# A nanobody against a tetratricopeptide repeat protein

The nanobody covers a largely helical face of its target, a tetratricopeptide repeat protein. Phenylalanines and leucines near the target's N-terminus form a hydrophobic patch, bordered by charged residues and adjoining a more polar stretch of histidines and tyrosines.

Target sequence: MSRIEKLLEFMKTSGKDSFLQHALALEYIKVDKDEEARKLFNELLLREPTYIGSYYHLGKLLERVADFDKAIRIYKRGMEEAKKAGDQHSYNELQGALEDLEE

Starting nanobody: EVQVVESGGGLVQPGGSLRLSCAASGFSSSFVVSIMAWYRQAPGNQHERVAIIRLGGSTDYRDSVKGRFTISRDNAKNTGYLQMNSLKSEDTAVYYCATRLRRRSGSGDEAVYWGQGTQVTVSS

Predicted complex (target, then binder):
Amino acid sequence: MSRIEKLLEFMKTSGKDSFLQHALALEYIKVDKDEEARKLFNELLLREPTYIGSYYHLGKLLERVADFDKAIRIYKRGMEEAKKAGDQHSYNELQGALEDLEE
Amino acid sequence: EVQVVESGGGLVQPGGSLRLSCAASGFSSSFVVSIMAWYRQAPGNQHERVAIIRLGGSTDYRDSVKGRFTISRDNAKNTGYLQMNSLKSEDTAVYYCATRLRRRSGSGDEAVYWGQGTQVTVSS
């Protein structure tokens, strides 16, 4: 059973689950299903804005469709949440992506 | 190759205890297990999340197990644990460990890996 199939099986009966949604979105990115991944990350972050790990990936998806203004806003929002949580790894990752866009 | 292996399941009487282990291996030191989670499925029932522990130590539990189950991790061994106390018949299920791996620094290659499951049976 593929990772996508396993995740879909668990999600079918688990309700809304940010861990599973994030994981599924990443698998969709790997198979070039960017629109599906973007929808999952958007729903996830609307429901749980403190799910910091998703901001980076959503920003990268927005860059791929040339929506650079929104990508910048998403990176900045993620940095704000990472700072509040003391999550230095995520903050640094988001900061790097933001700097690359604003150069 | 990344492997996730659960162990520690078995048959126990109501009120008893079990400790499940989840060992992740097959990846280089450039990766870290960012999240370990336990899910379970009883025969004929839905999959449900039991507990999650994050790299920084924060946890979240299903309401029905709060106060009875404790999730923990040993980051040096890439191993997580689910201590299950005061077990009830409704805790009978196959327990699955899910691990999210990410690079320690940088990005890429992030994915979730699942174990095969370990049976927990609570019966008198």

Numbering is sequential along each chain and follows no antibody scheme. All structures and outcomes here are model predictions, with no experiment behind them.

At the start, the nanobody's I35, A37, Y39, I52, A98, R100 and V112 gather around target F19, while framework residues Y39, H47, Y96 and W114 cover target F10. CDR3 continues across to target H22, Y56, H57 and H89. Each round mutates the working design, the best so far, and is compared with it.

## Round 1: A111H

A111H, in CDR3, gives a far poorer predicted binder. The alanine only grazes target E27 and K30, and with histidine the nanobody can no longer be placed with confidence. A rigid ring may fit badly here, though there is no reliable structure to confirm it. A111 stays.

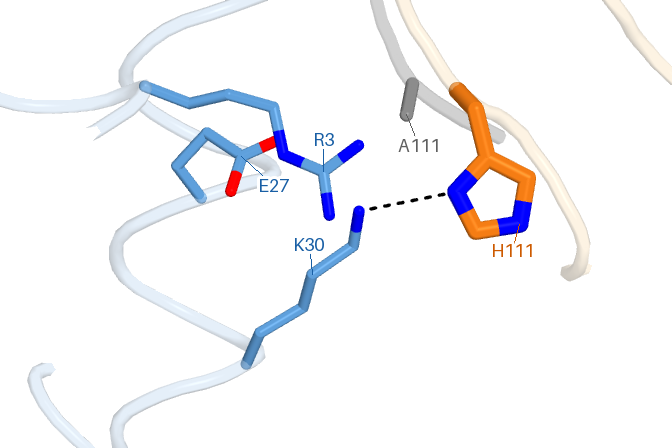
A111H near target R3, E27 and K30, with the old side chain in gray, the new one in orange and target residues in blue. Throughout, dashed lines are the polar contacts of just the one model drawn; a bond that most other predictions lack is treated as absent in the text.

## Round 2: R103N

The CDR3 mutation R103N is expected to hurt and is dropped. Arginine just brushes target H89, and asparagine makes no lasting contact. Further along the loop, S107 loses its hydrogen bond to target Y56, so the arginine may matter indirectly, through the shape of CDR3.

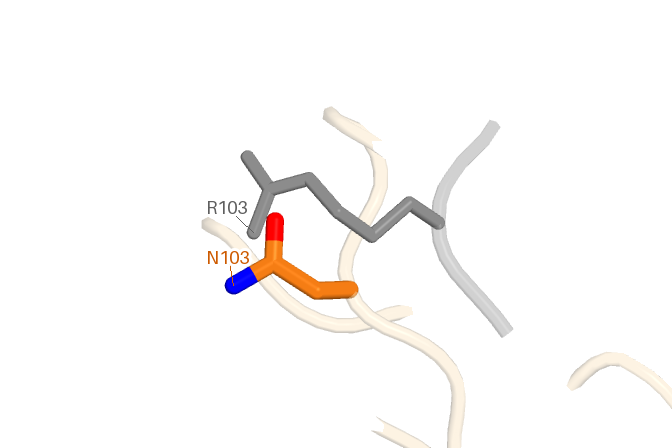
R103N, with no target residue near enough to draw.

## Round 3: I35M

With I35M in CDR1, the nanobody is a poorer predicted binder. Either side chain rests against target F19, so the contacts do not explain the loss. Perhaps the stiffer, β-branched isoleucine fits the ring better than flexible methionine. I35 is retained.

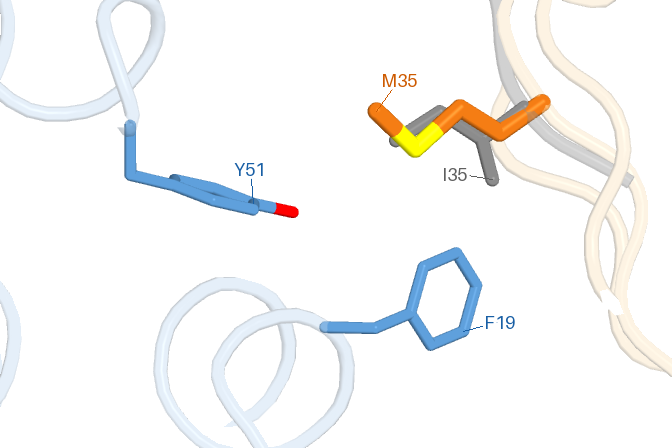
I35M beside target F19 and Y51.

## Round 4: S107Y and Y113Q

Together, the CDR3 mutations S107Y and Y113Q are expected to hurt. Y107 lies against target Y56 and E93 but lacks serine's hydrogen bond to Y56. Q113 hydrogen-bonds to target R3, which the old tyrosine hardly reached.

The loop also gains backbone hydrogen bonds to target E93 and R3, but framework Y39 comes off target F10, and W114 off target L20. The gains may come at the hydrophobic patch's expense. Neither mutation can be blamed alone, and neither is kept.

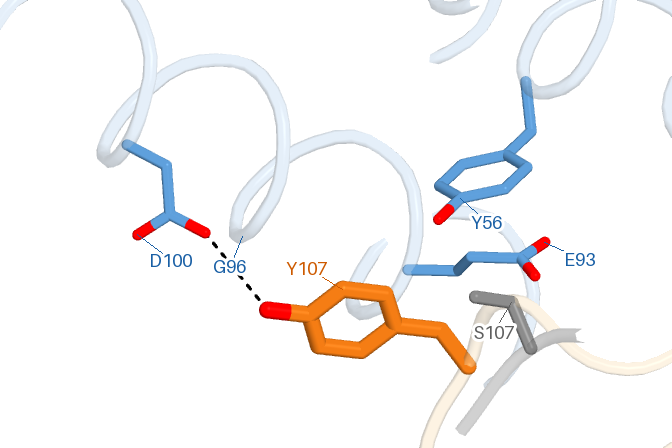
S107Y with target Y56, E93, G96 and D100.

## Round 5: I35L and A37F

Pairing I35L with A37F in CDR1 produces a far poorer predicted binder. Both original residues sit against target F19, and the mutant has no dependable bound structure. An added phenyl ring could crowd this already enclosed site, although the leucine may contribute too. Both are discarded.

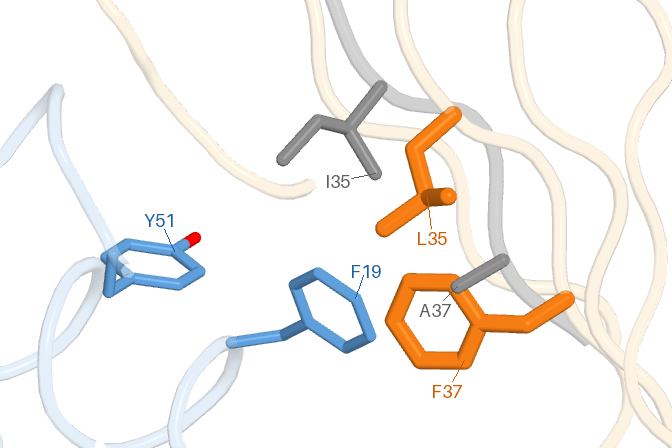
I35L and A37F near target F19 and Y51.

## Round 6: S107W

S107W is expected to help and enters the working design. Serine's hydrogen bond to target Y56 gives way to an indole spread across target G53, Y56, S90 and E93. Nanobody R102 loses its hold on target H89, but the broader packing apparently outweighs that cost.

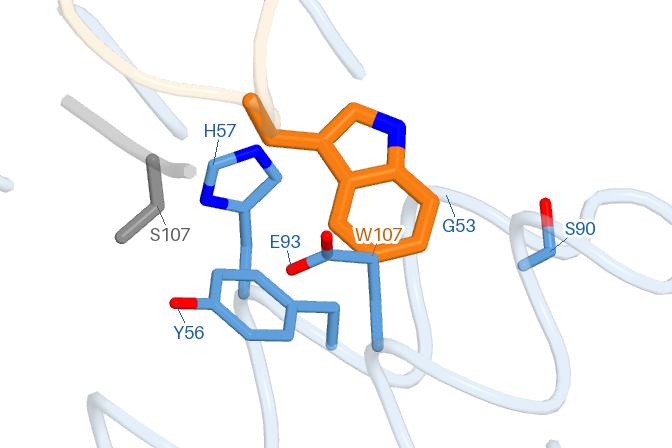
S107W among target G53, Y56, H57, S90 and E93.

## Round 7: W107H

W107H leaves predicted binding about unchanged. Histidine gives up target G53 and S90, lies against Y56, H57 and E93, and hydrogen-bonds to E93. That polar interaction plausibly compensates for the smaller ring. The working design keeps W107.

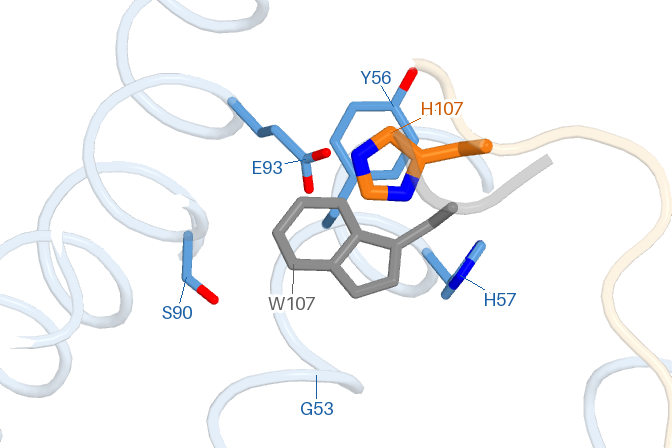
W107H with target G53, Y56, H57, S90 and E93.

## Round 8: A111Q

A111Q makes a better predicted binder and is carried forward. In the working design, the alanine leans on target R3. Glutamine preserves that contact and adds a hydrogen bond to target K30. Unlike the histidine tried earlier, it has a slender, flexible chain, which probably lets its amide reach the lysine without disturbing the loop.

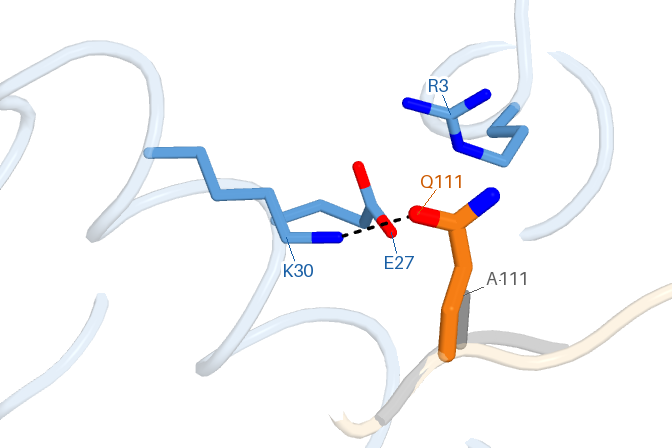
A111Q near target R3, E27 and K30.

## Round 9: W107S

The reversion W107S, now alongside Q111, is expected to hurt badly. Tryptophan covers target G53, Y56, H57, S90 and E93, whereas serine touches only Y56 and E93 and hydrogen-bonds to neither.

Nanobody R102 recovers target H89, and R100 trades a hydrogen bond to the backbone of target F19 for one to H22. These shifts seem not to repay the lost packing, and W107 stays.

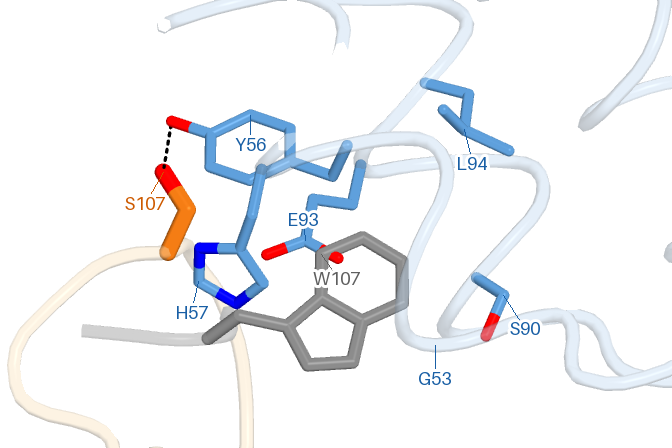
W107S among target G53, Y56, H57, S90, E93 and L94.

## Round 10: G106K

G106K, in CDR3, yields a poorer predicted binder and is set aside. Like glycine, the lysine only skims target E93, forming no salt bridge despite their opposite charges. The loop may be giving up glycine's backbone freedom for nothing in return.

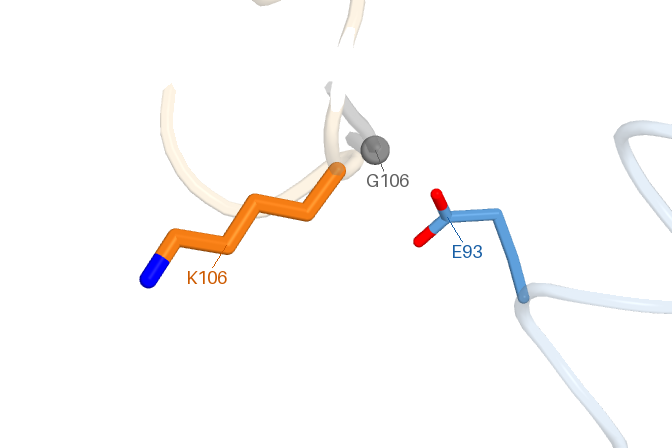
G106K beside target E93.

## Round 11: E110L

The CDR3 mutation E110L is expected to hurt severely. Glutamate hydrogen-bonds to target H22 and H57 while lying against L26. The leucine mutant cannot be positioned reliably on the target. Leucine offers the histidines no hydrogen-bonding partner, which suggests that a polar anchor has been removed. E110 remains.

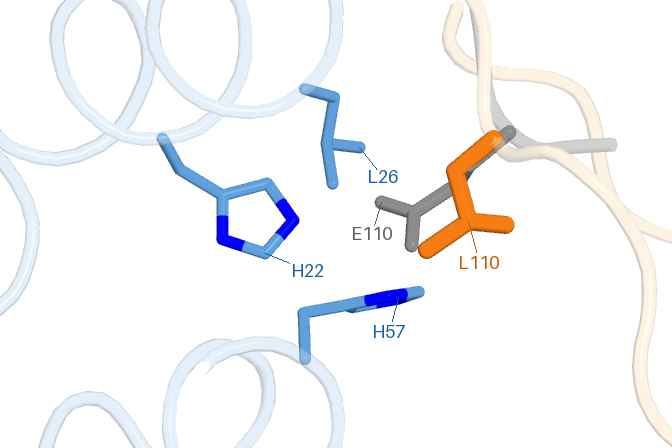
E110L with target H22, L26 and H57.

## Round 12: G106L

The G106L mutant is a poorer predicted binder, so glycine stays. Its faint contact with target E93 disappears, leucine finds no stable partner, and nanobody R100 stops packing against target H22. With both a charged and a hydrophobic replacement faring worse, the loop probably benefits from glycine's flexibility.

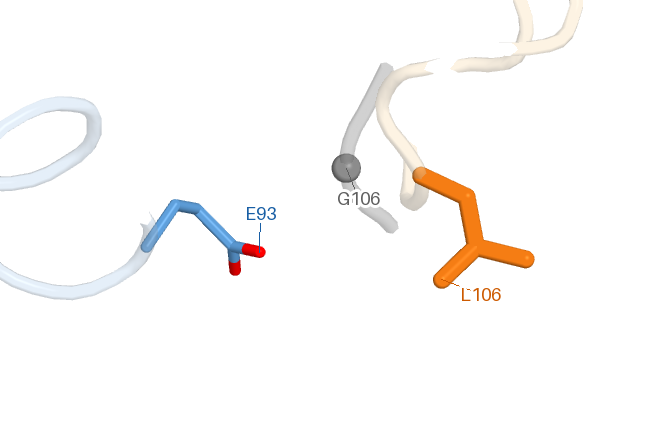
G106L beside target E93.

## Round 13: V33I and W107S

Combining V33I in CDR1 with W107S gives a far poorer predicted binder. Neither valine nor isoleucine at 33 engages the target consistently, while S107 again loses target G53, H57 and S90. Nanobody R100 switches hydrogen bonds as in round 9. W107S alone was similarly costly there, so V33I shows no sign of rescuing it. Neither is kept.

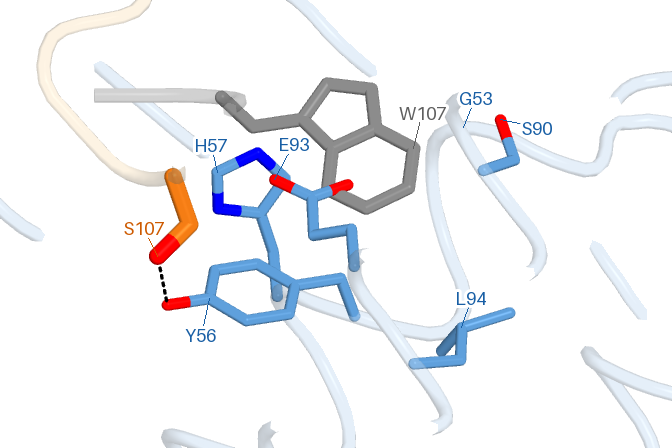
W107S with target G53, Y56, H57, S90, E93 and L94.

## Round 14: E110I

E110I is expected to hurt greatly and is rejected. Isoleucine cannot reproduce glutamate's hydrogen bonds to target H22 and H57, and no trustworthy bound arrangement emerges. The agreement with leucine points to lost polar chemistry more than to a particular branching pattern.

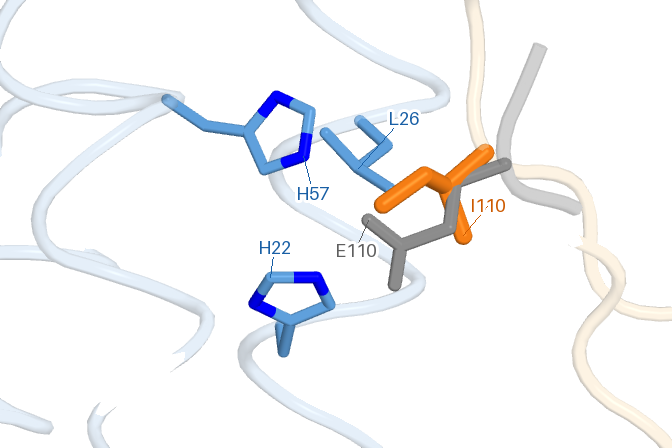
E110I near target H22, L26 and H57.

## Round 15: M36F

M36F, in CDR1, makes no appreciable difference to predicted binding. Although its neighbours line the site for target F19, neither side chain at 36 has a persistent target contact, and both probably face into the nanobody. M36 stays.

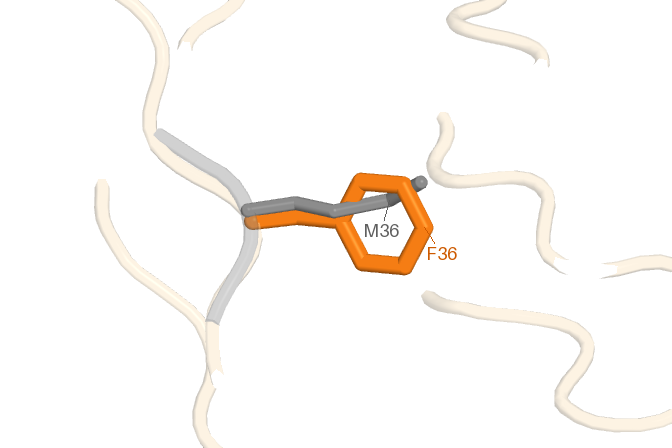
M36F, with no target residue within drawing distance.

## Round 16: W107S and G108D

W107S with G108D makes a poorer predicted binder. The indole's broad packing is lost, but S107 still touches target Y56 and now hydrogen-bonds to E93 through side chain and backbone. D108 hydrogen-bonds to target Y56, where glycine had no regular contact, and nanobody R102 regains target H89.

The loss is milder than with W107S alone, suggesting that the aspartate partly compensates. The working design is unchanged.

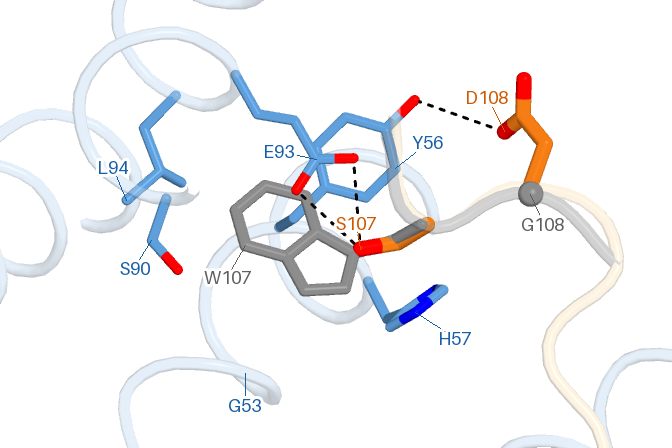
W107S and G108D among target G53, Y56, H57, S90, E93 and L94.

## Round 17: E110Q and V112T

The CDR3 pair E110Q and V112T is expected to hurt a great deal. Q110 still hydrogen-bonds to target H22 and H57 and touches L26, though it no longer packs against H57. T112 keeps valine's contact with target F19 but loses A23.

A neutral amide may be a weaker partner for the histidines, and a hydroxyl may sit poorly on the hydrophobic patch. This round cannot separate the effects, and both mutations are dropped.

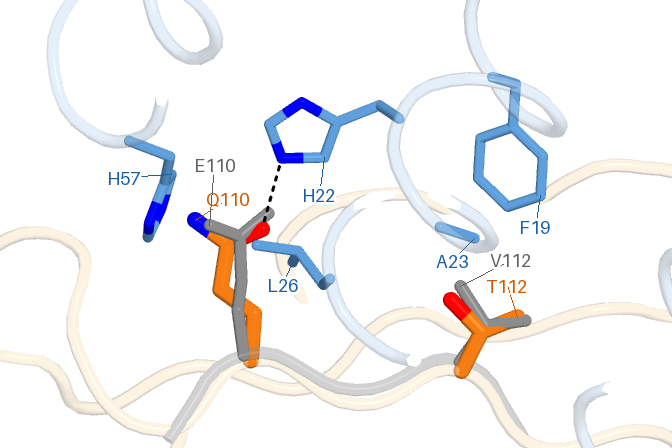
E110Q and V112T with target F19, H22, A23, L26 and H57.

## Round 18: A98L

At the base of CDR3, A98L is expected neither to help nor to hurt. Leucine keeps alanine's contact with target F19 and also reaches F10. Framework Q46 and H47 gain hydrogen bonds to the target backbone at K12 and E9, respectively, but H47 loses its backbone bonds to target T13 and S14, and nanobody W114 leaves target L20. The changes appear to cancel, and A98 stays.

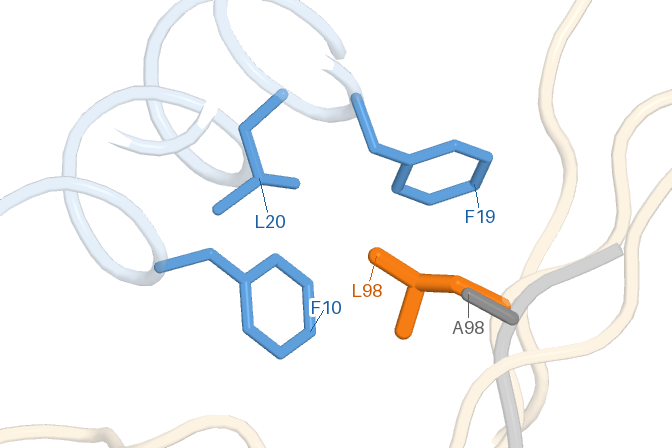
A98L beside target F10, F19 and L20.

## Round 19: R100L and W107S

With R100L and W107S together, the nanobody is a better predicted binder, and both are adopted. L100 remains against target F19 but gives up arginine's contact with H22 and its hydrogen bonds to Y51 and the F19 backbone. S107 replaces the indole's broad coverage with packing against target Y56 and hydrogen bonds to Y56 and E93. Nanobody R102 and W114 pick up target H89 and L7, respectively.

W107S alone was expected to hurt this same working design badly, so the turnaround traces to R100L. A nonpolar side chain may suit the surroundings of target F19 better than a charged one and let the loop settle. Leucine at 100 is untested alongside W107.

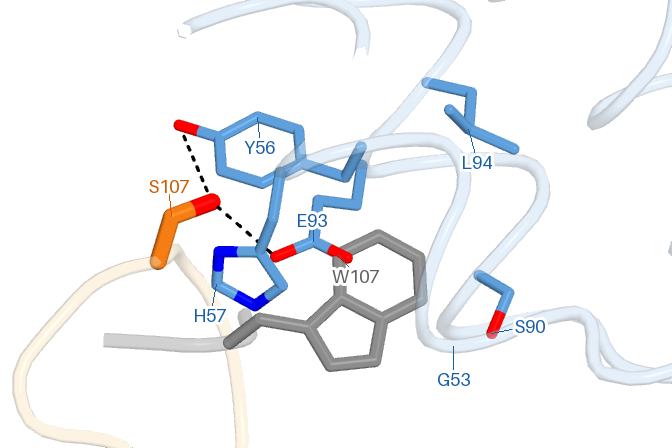
W107S near target G53, Y56, H57, S90, E93 and L94.

## The final design: R100L and A111Q

The design from round 19 is the best overall and a far better predicted binder than the start. With position 107 back to serine, it differs only by R100L and A111Q.

Final nanobody: EVQVVESGGGLVQPGGSLRLSCAASGFSSSFVVSIMAWYRQAPGNQHERVAIIRLGGSTDYRDSVKGRFTISRDNAKNTGYLQMNSLKSEDTAVYYCATLLRRRSGSGDEQVYWGQGTQVTVSS

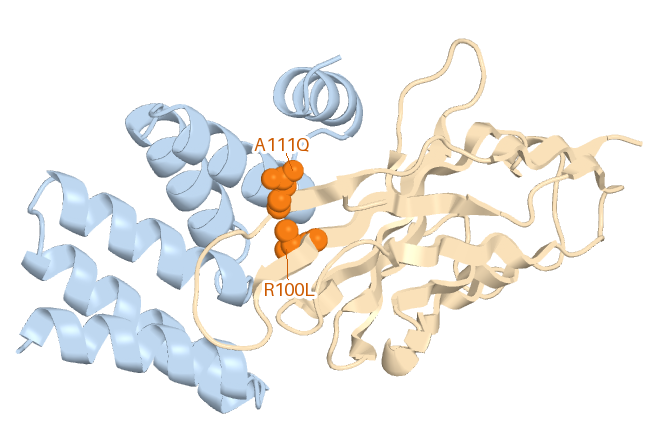
The final complex, with the target in pale blue, the nanobody in pale orange and the changed side chains L100 and Q111 as orange spheres.

## What this target wants from a binder

The predictions favor a close, largely nonpolar fit around target F19, supplied by nanobody I35, Y39, I52, A98, L100 and V112. Framework aromatics cover target F10, while nanobody Y39 and R49 meet target D17 with a hydrogen bond and a salt bridge. Leucine is preferred to arginine at 100, at least alongside S107, whereas extra bulk at 98 brings no gain.

On the polar side, they favor glutamate at nanobody position 110, facing target H22 and H57, and glutamine at 111, reaching target K30. Position 107 depends on the rest of the loop. With R100, tryptophan or histidine does best, and with L100, a serine hydrogen-bonded to target Y56 and E93 serves well.

In the nanobody, the predictions argue against aliphatic side chains at 110, histidine at 111, methionine at 35, asparagine at 103 and long side chains in place of G106. The pairs I35L with A37F, S107Y with Y113Q, and E110Q with V112T are also disfavored, although each member's share remains unresolved.